# Tuning a minibinder against a DUF488 protein

A lone tryptophan in a loop is the only aromatic residue at this binding site on a DUF488 domain-containing protein from the Terrabacteria group. The rest of the site, spread over loops and helices, mixes charged, small polar and aliphatic side chains.

Target sequence: MPIRMKRIYEEKTVDGVRILVDRLWPRGISKENAALDFWPKELTPSTELRKAYHEEVLSYEEFQSSYWEELKRIPLQEDLMEKWRGLLKEKDLILLSSVKDLEKSHVPVLKRFLEMRLGETQKD

Starting minibinder, 76 residues: NKSEEKKAALLVTLLGFDFVVANFGISGPEASFNAALAIAEAAGSPETERLLRLGFKYVMEEEEEEEKEEEEEEQQ

Predicted complex (target, then binder):
């Protein structure tokens, strides 16, 4: 079940479930052009965690660990997870962010979390 | 200096919020701040209280900017 990461500024090339995983709306993109299916702001890092990382209080490794723990503490999102699990049978989930460096962002952590929740780890 | 003080305030606020969320199931920045502040007061740590207040100010300033931007984009 592929869950992919893309910058929201990249060209739309494949049909998939478009999920914005940033707290803030990306500059320069209208809602019509973004064509989002979901904007789950509750799954983004807390404001205090984002500021601590931006201000270099935390290393990337520390940020990753803290965000993982935040995700684990989010109250049951079973309706959303059931919906996304159903959609994955037909389409990729595309996690979209405006961050410049996806690999040093929150998005890889969220991708791993969703893979766990949606069943990608069944064979482990 | 102010940069180091800001970093200290953000760290104390992050750790305090994580603690009260994890142990009491509290959510939301205002509720988390009030609970963390109460714990620091009970512990007799005025430096922790000061840093929590400063860090909370930074968190709330950022939350307000985010909400204004969201409202503008959602109205388009």
């Amino acid at each position: 079940m592929p869950i992919r990461m893309k910058r929201i500024y990249e060209e739309k090339t494949v049909d998939g479930v478009r999920i914005l995983v940033d707290r803030l709306w990306p500059r320069g993109i209208s809602k019509e052009n973004a064509a989002l299916d979901f904007w789950p702001k509750e799954l983004t890092p807390s404001t205090e965690l984002r500021k601590a990382y931006h201000e270099e209080v935390l290393s990337y490794e520390e940020f990753q660990s803290s965000y993982w723990e935040e995700l684990k503490r989010i109250p049951l999102q079973e309706d959303l997870m059931e919906k996304w699990r159903g959609l994955l049978k037909e389409k990729d989930l595309i996690l979209l962010s405006s961050v410049k460096d996806l690999e040093k962002s929150h998005v890889p952590v969220l991708k791993r979390f969703l893979e766990m929740r949606l069943g990608e780890t069944q064979k482990d | 200096n102010k940069s180091e003080e800001k970093k200290a305030a953000l760290l104390v606020t992050l750790l305090g919020f994580d603690f009260v969320v994890a142990n009491f199931g509290i959510s939301g920045p205002e509720a988390s701040f009030n609970a963390a502040l109460a714990i620091a007061e009970a512990a007799g740590s005025p430096e922790t209280e000061r840093l929590l207040r400063l860090g909370f100010k930074y968190v709330m300033e950022e939350e307000e900017e985010e909400e204004k931007e969201e409202e503008e984009e959602e109205q388009q």

The binder meets the target with its first and third helices. Each candidate carries mutations in the binder and is compared with the parent, the best design so far. All structures and binding outcomes here are computed predictions, and none comes from an assay.

## 1. Positions 22 and 59

The candidate combines A to E at position 22 with V to A at position 59. In helix 1, A22 grazes target R73; in helix 3, V59 rests against target T47 and E48.

The predicted effect is negative, and no reliable binding pose emerges. Alanine may leave a gap in the packing, but either mutation could be responsible.

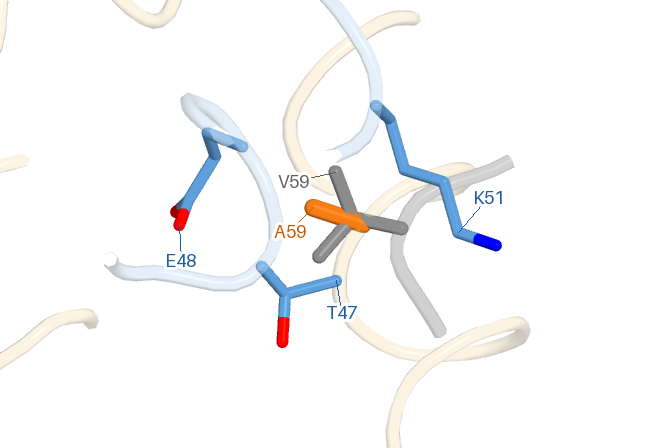
V to A at position 59, with the old side chain gray, the new one orange, and target T47, E48 and K51 blue. The close-ups each come from a single predicted structure, whose polar contacts are dashed; the text follows the consensus of the predictions, so the two can differ.

## 2. Position 59

V to Y at position 59 puts an aromatic ring where valine meets target T47 and E48.

The mutation is predicted to be damaging. The binder's placement becomes uncertain, perhaps because tyrosine is too bulky for this spot against the target helix.

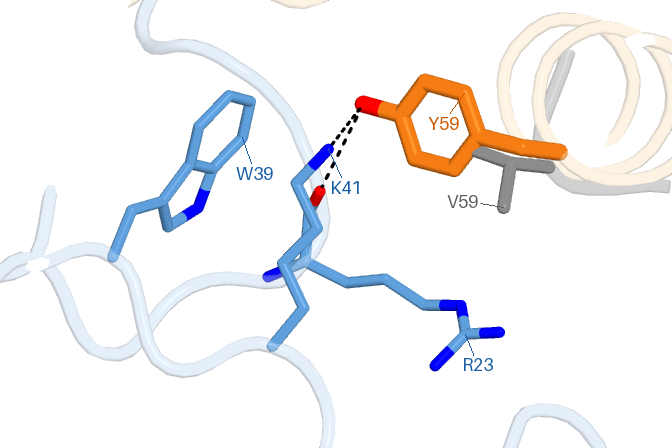
V to Y at position 59, with the parent overlaid on the new pose and target R23, W39 and K41 drawn.

## 3. Position 70

E to L at position 70 removes a helix 3 carboxylate that forms a salt bridge with target K41.

The change is predicted to be tolerated, with no clear gain, so the parent stays. Leucine lies against target L24 and W39, and this nonpolar contact plausibly offsets the lost charge pair.

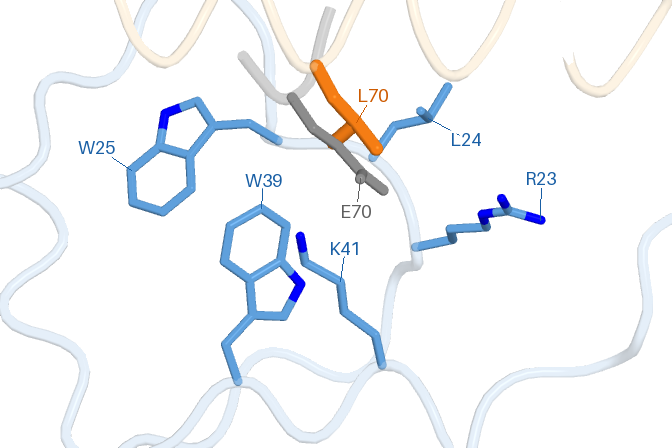
E to L at position 70, with target L24, W39 and K41.

## 4. Position 7

K to H at position 7 replaces a helix 1 lysine that leans on target V57.

This is expected to reduce affinity, and the pose is poorly defined. Lysine's flexible methylene chain may supply packing that a short imidazole side chain cannot copy.

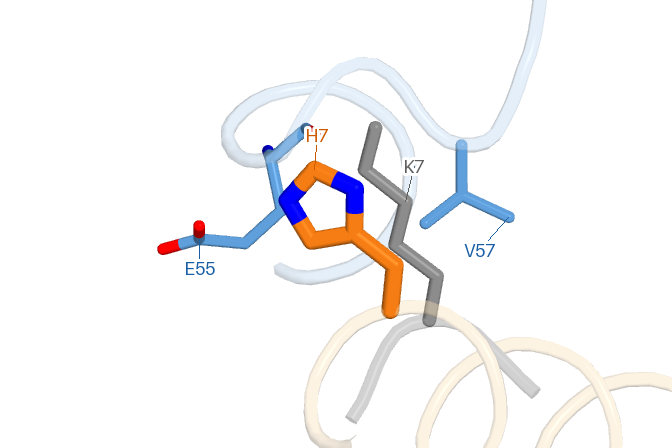
K to H at position 7, with target E55 and V57.

## 5. Position 68

K to E at position 68 reverses the charge of a helix 3 residue that has no persistent target contact.

The predicted effect is negative, with no dependable pose. Contacts do not explain this, although removing the only lysine from a long run of glutamates could destabilize the helix through charge repulsion.

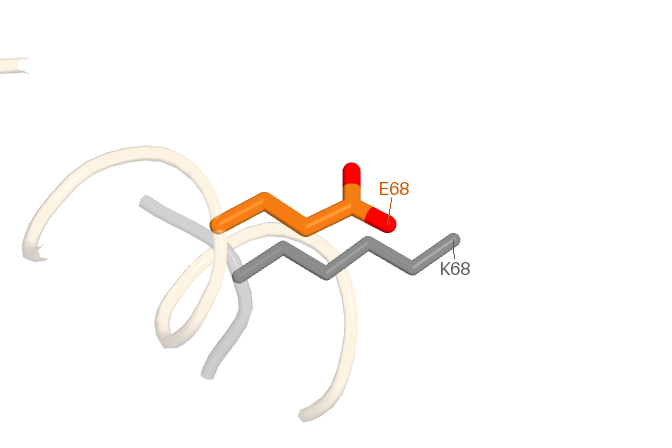
K to E at position 68, with no target residue near enough to draw.

## 6. Position 10

L to T at position 10 alters a helix 1 residue that nestles against target K51 and E55.

Affinity is expected to fall, and the binder finds no convincing placement. Threonine is shorter, more polar and less suited to helices, so both packing and helix stability may suffer.

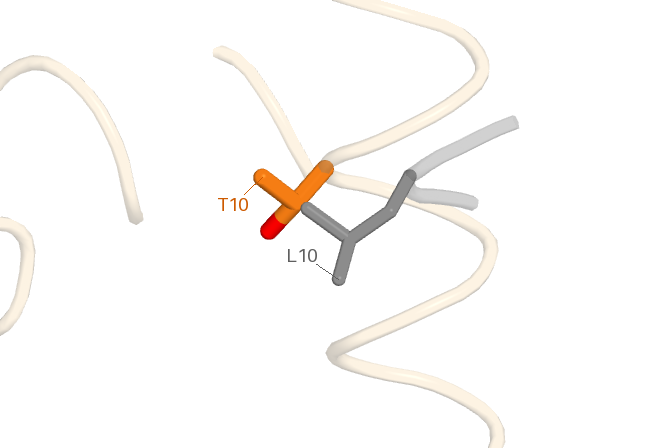
L to T at position 10, with the parent overlaid on the new pose and no target residue nearby.

## 7. Position 14

L to K at position 14 introduces a charge where the helix 1 leucine sits among target E48, L49 and L58.

The mutation is predicted to be damaging and leaves the pose unresolved. Although target E48 offers an opposite charge, the two target leucines probably favor a nonpolar partner.

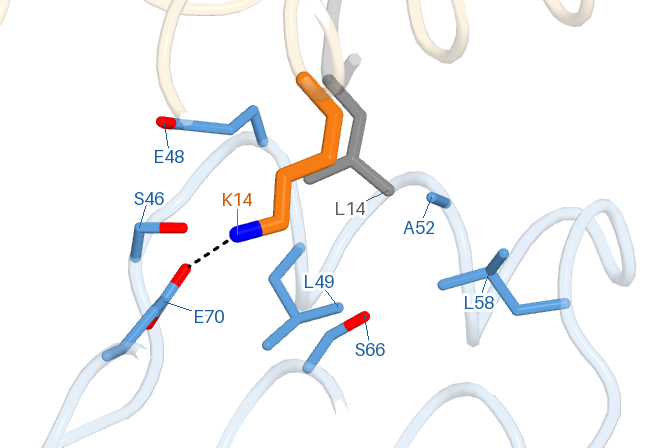
L to K at position 14, with target E48, L49, A52 and L58.

## 8. Positions 10 and 66

L to P at position 10 accompanies E to K at position 66. L10 touches target K51 and E55, while E66, in helix 3, contacts target L24 and forms salt bridges with R23 and R50.

The predicted effect is negative, and no trustworthy pose results. Proline could disrupt helix 1 and lysine could repel the arginines, but their effects cannot be separated.

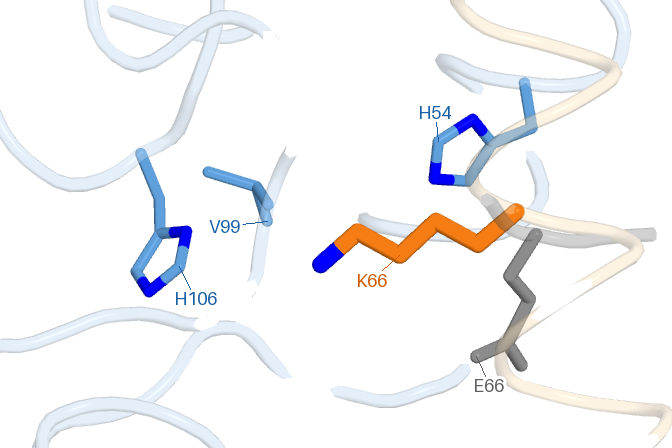
E to K at position 66, with the parent overlaid on the new pose and target H54, V99 and H106 drawn.

## 9. Positions 58 and 63

Helix 3 receives Y to G at position 58 and E to Q at position 63. Y58 only brushes target K51, whereas E63 rests on target T47 and hydrogen bonds to it.

The pair is expected to reduce affinity, and the binding geometry is uncertain. Glycine may loosen the helix, or the neutral amide may accept a weaker hydrogen bond.

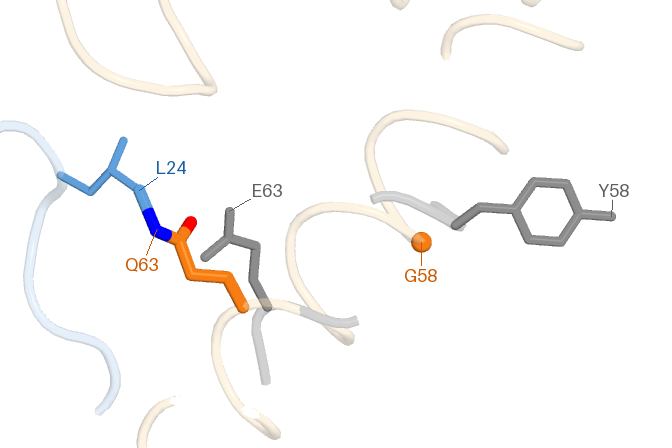
Y to G at position 58 and E to Q at position 63, with the parent overlaid on the new pose and target L24 drawn.

## 10. Positions 36 and 59

A to L at position 36 joins V to A at position 59. A36, in helix 2, has no regular target partner; V59 contacts target T47 and E48.

The combination is predicted to be damaging, with no secure pose. Both candidates containing A59 fare worse, which suggests that valine matters, though neither isolates that mutation.

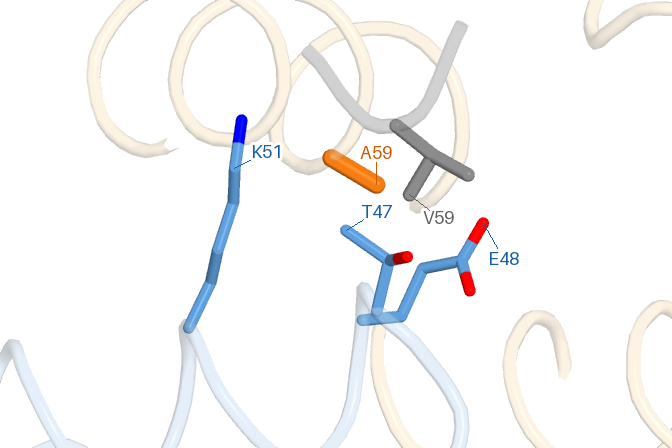
V to A at position 59, with target T47, E48 and K51.

## 11. Position 17

F to Q at position 17 removes a helix 1 ring that lies against target E48.

The predicted effect is negative, and new contacts cannot be assigned reliably. The broad ring probably covers the glutamate's carbon chain better than a polar amide does.

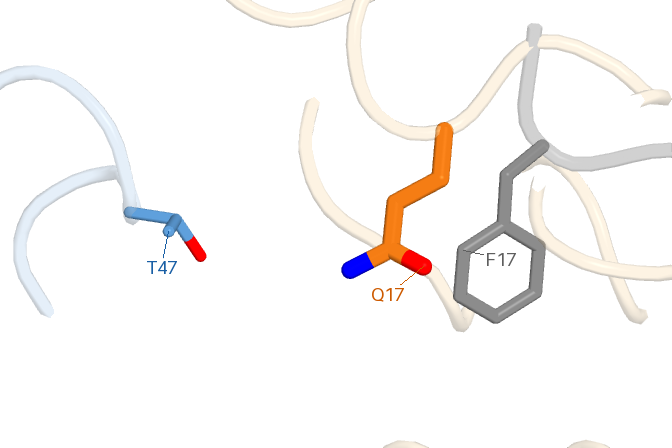
F to Q at position 17, with the parent overlaid on the new pose and target T47 drawn.

## 12. Positions 3 and 73

This candidate pairs S to R at position 3 with E to Q at position 73. S3, early in helix 1, makes no lasting target contact. E73, late in helix 3, touches and hydrogen bonds to the target's loop tryptophan, W25.

Together they are expected to enhance affinity, and the candidate becomes the parent. R3 forms a salt bridge with target E56, while Q73 stays against W25 without the hydrogen bond. The new bridge or the reduced charge crowding in helix 3 may help, but neither mutation can be credited alone.

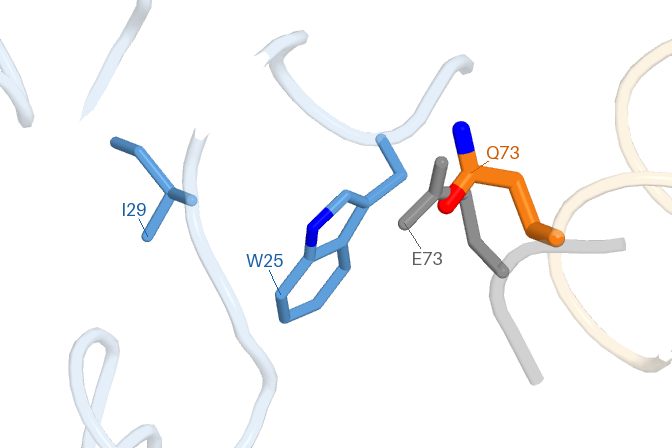
E to Q at position 73, with target W25 and I29.

## 13. Position 14

L to Q at position 14 places a neutral amide where leucine contacts target E48, L49 and L58.

The predicted effect is strongly negative, with no well-defined pose. Since lysine also fares worse here, the likely problem is loss of hydrophobic packing, whether or not the replacement is charged.

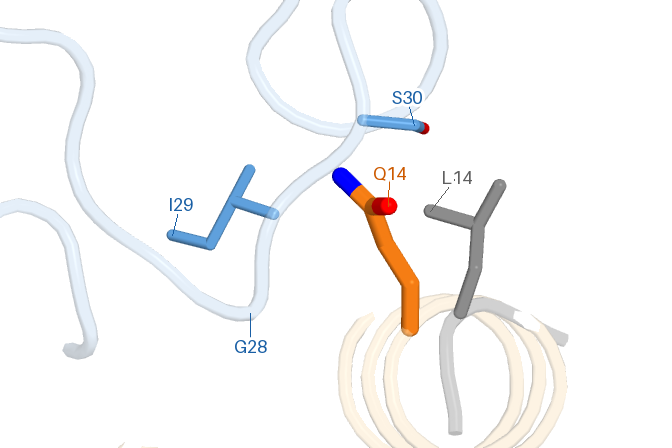
L to Q at position 14, with the parent overlaid on the new pose and target G28, I29 and S30 drawn.

## 14. Position 65

E to K at position 65 reverses a helix 3 charge that has no consistent partner on the target.

The mutation is predicted to be highly advantageous and is carried forward. Contacts do not account for the gain, since K65 merely comes near the like charge of target K51. A lysine among glutamates may stabilize the binder's own helix, an inference consistent with the opposite swap at position 68.

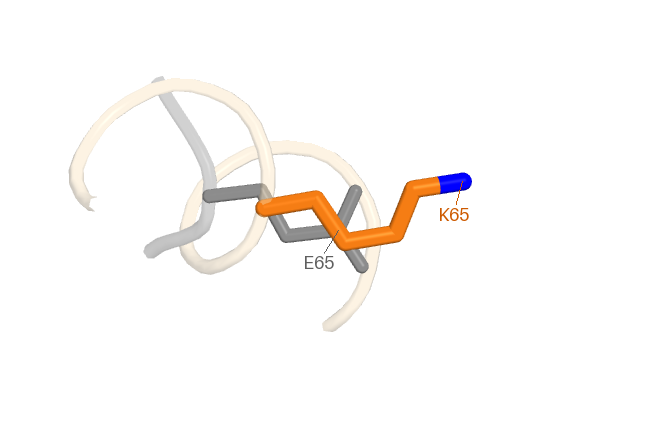
E to K at position 65, with no target residue near enough to draw.

## 15. Position 62

E to H at position 62 replaces a helix 3 glutamate that touches target T47 and forms a salt bridge with K51.

This is expected to reduce affinity sharply, and the binder's position is left in doubt. Histidine, usually neutral, presumably cannot sustain the charge pair.

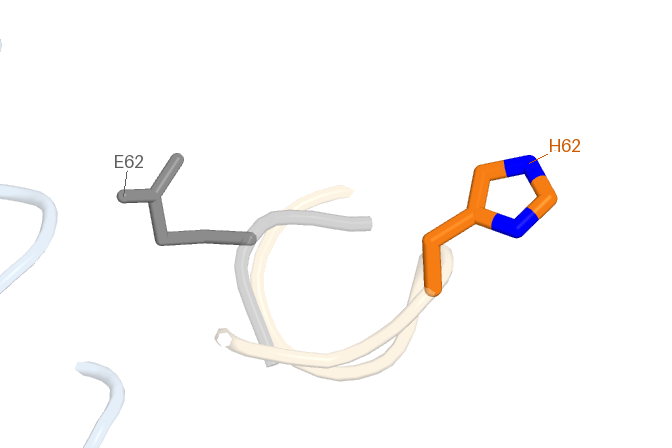
E to H at position 62, with the parent overlaid on the new pose and no target residue nearby.

## 16. Positions 62 and 63

E to D at position 62 and E to S at position 63 shorten adjacent side chains. Both glutamates contact target T47, with E63 hydrogen bonding to it and E62 also pairing with target K51.

The candidate is predicted to be severely damaging to binding. D62 bridges to target R50 and K51 and lies against the latter, but leaves T47, which S63 scarcely reaches. Binder L10 also loses a contact with target V57. An added salt bridge apparently cannot replace the fit around T47, though each mutation's share is unknown.

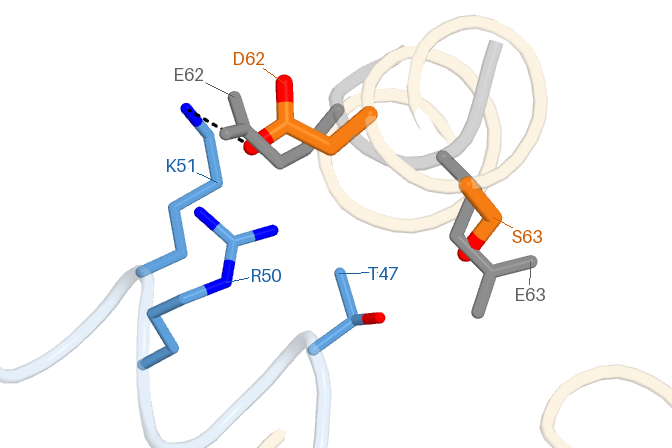
E to D at position 62 and E to S at position 63, with target T47, R50 and K51.

## 17. Position 18

D to Q at position 18 neutralizes a helix 1 aspartate that forms a salt bridge with target R73 and also lies near target E70.

The predicted effect is positive, and Q18 joins the parent. Glutamine gives up the bridge and hydrogen bonds to target S66. That bond, with relief from the repulsion between acids, probably outweighs the loss.

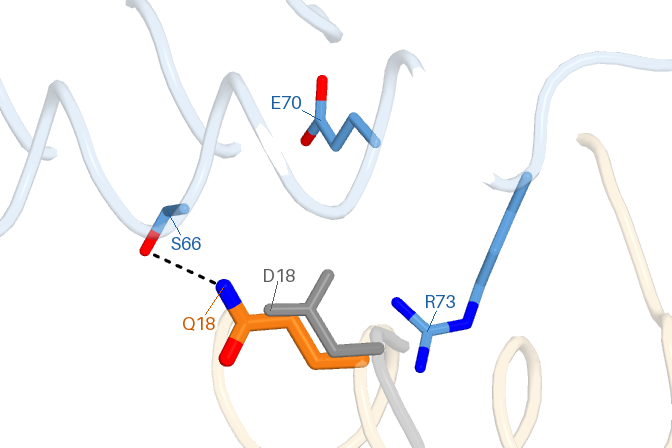
D to Q at position 18, with target S66, E70 and R73.

## 18. Positions 14 and 66

L to M at position 14 comes with E to L at position 66. L14 contacts target E48, L49 and L58; in this parent, E66 touches target L24 and pairs with R50.

The mutations are expected to reduce affinity. M14 keeps both target leucines but loses E48, while L66 rests on target R23 and L24 without a salt bridge. Binder E63 gains a bridge to R23 and loses its packing against target T47. Either mutation could underlie the decline.

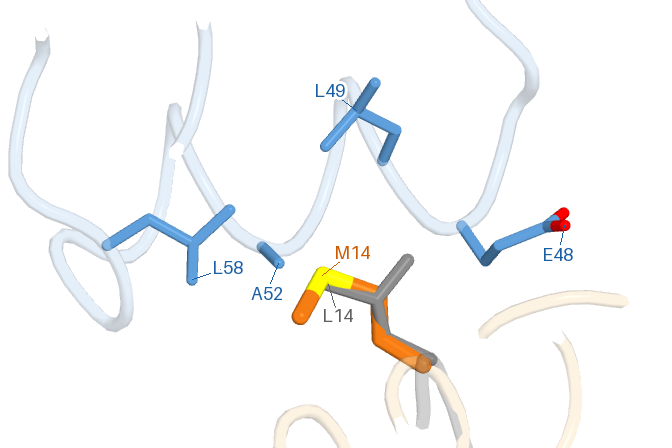
L to M at position 14, with target E48, L49, A52 and L58.

## 19. Positions 16 and 44

G to A at position 16, in helix 1, is combined with G to N at position 44, in a loop. Neither glycine steadily engages the target.

The predicted effect is neutral, and the parent is retained. The new residues likewise make no lasting target contact, which may explain why little changes.

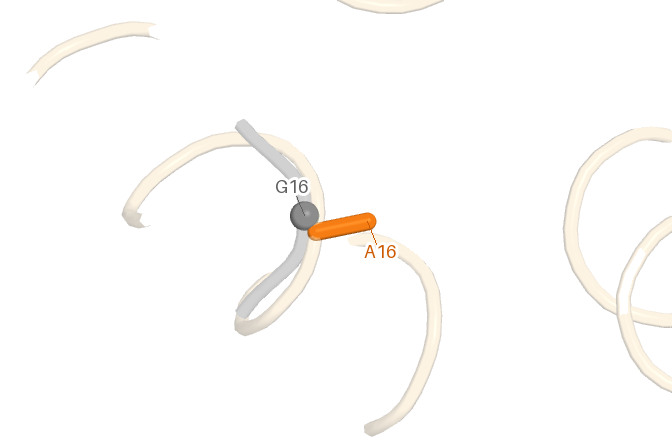
G to A at position 16, with no target residue near enough to draw.

## The resulting design and what the target favors

The best design is candidate 17: NKREEKKAALLVTLLGFQFVVANFGISGPEASFNAALAIAEAAGSPETERLLRLGFKYVMEEEEKEEKEEEEQEQQ

It carries R3, Q18, K65 and Q73, has a confidently modelled interface, and is predicted to bind far better than the start. The bridge from R3 to target E56 is not among its steady contacts.

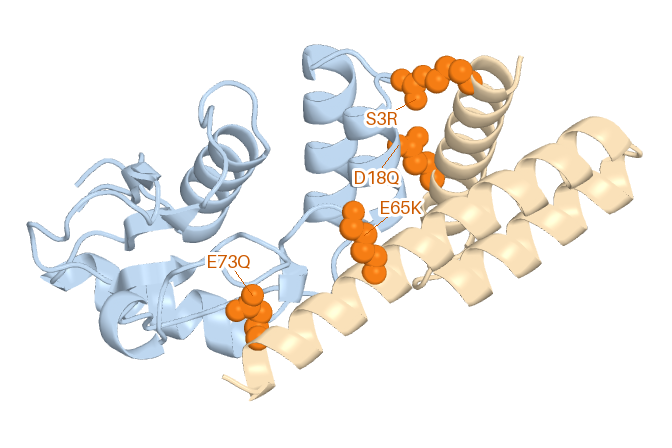
The final complex, with the target pale blue, the binder pale orange, and side chains that differ from the start as orange spheres.

On helix 1, the predictions favor nonpolar packing: L14 against target L49 and L58, L10 against K51, E55 and V57, F17 against E48, and the long chain of K7 against V57. Position 18 does better with a neutral amide that reaches target S66 than with aspartate.

On helix 3, they favor compact V59 and full-length glutamates at 62 and 63 around target T47 and K51. Binder E66 pairs with target R50 and Q73 rests on target W25, although positions 63, 66 and 73 are never varied alone. Position 70 accepts glutamate or leucine, and lysine is preferred to glutamate at 65 and 68.

The predictions argue against polar replacements at 10, 14 and 17, a bulky ring at 59, loss of the acid at 62, and further negative charge in the glutamate-rich stretch of helix 3.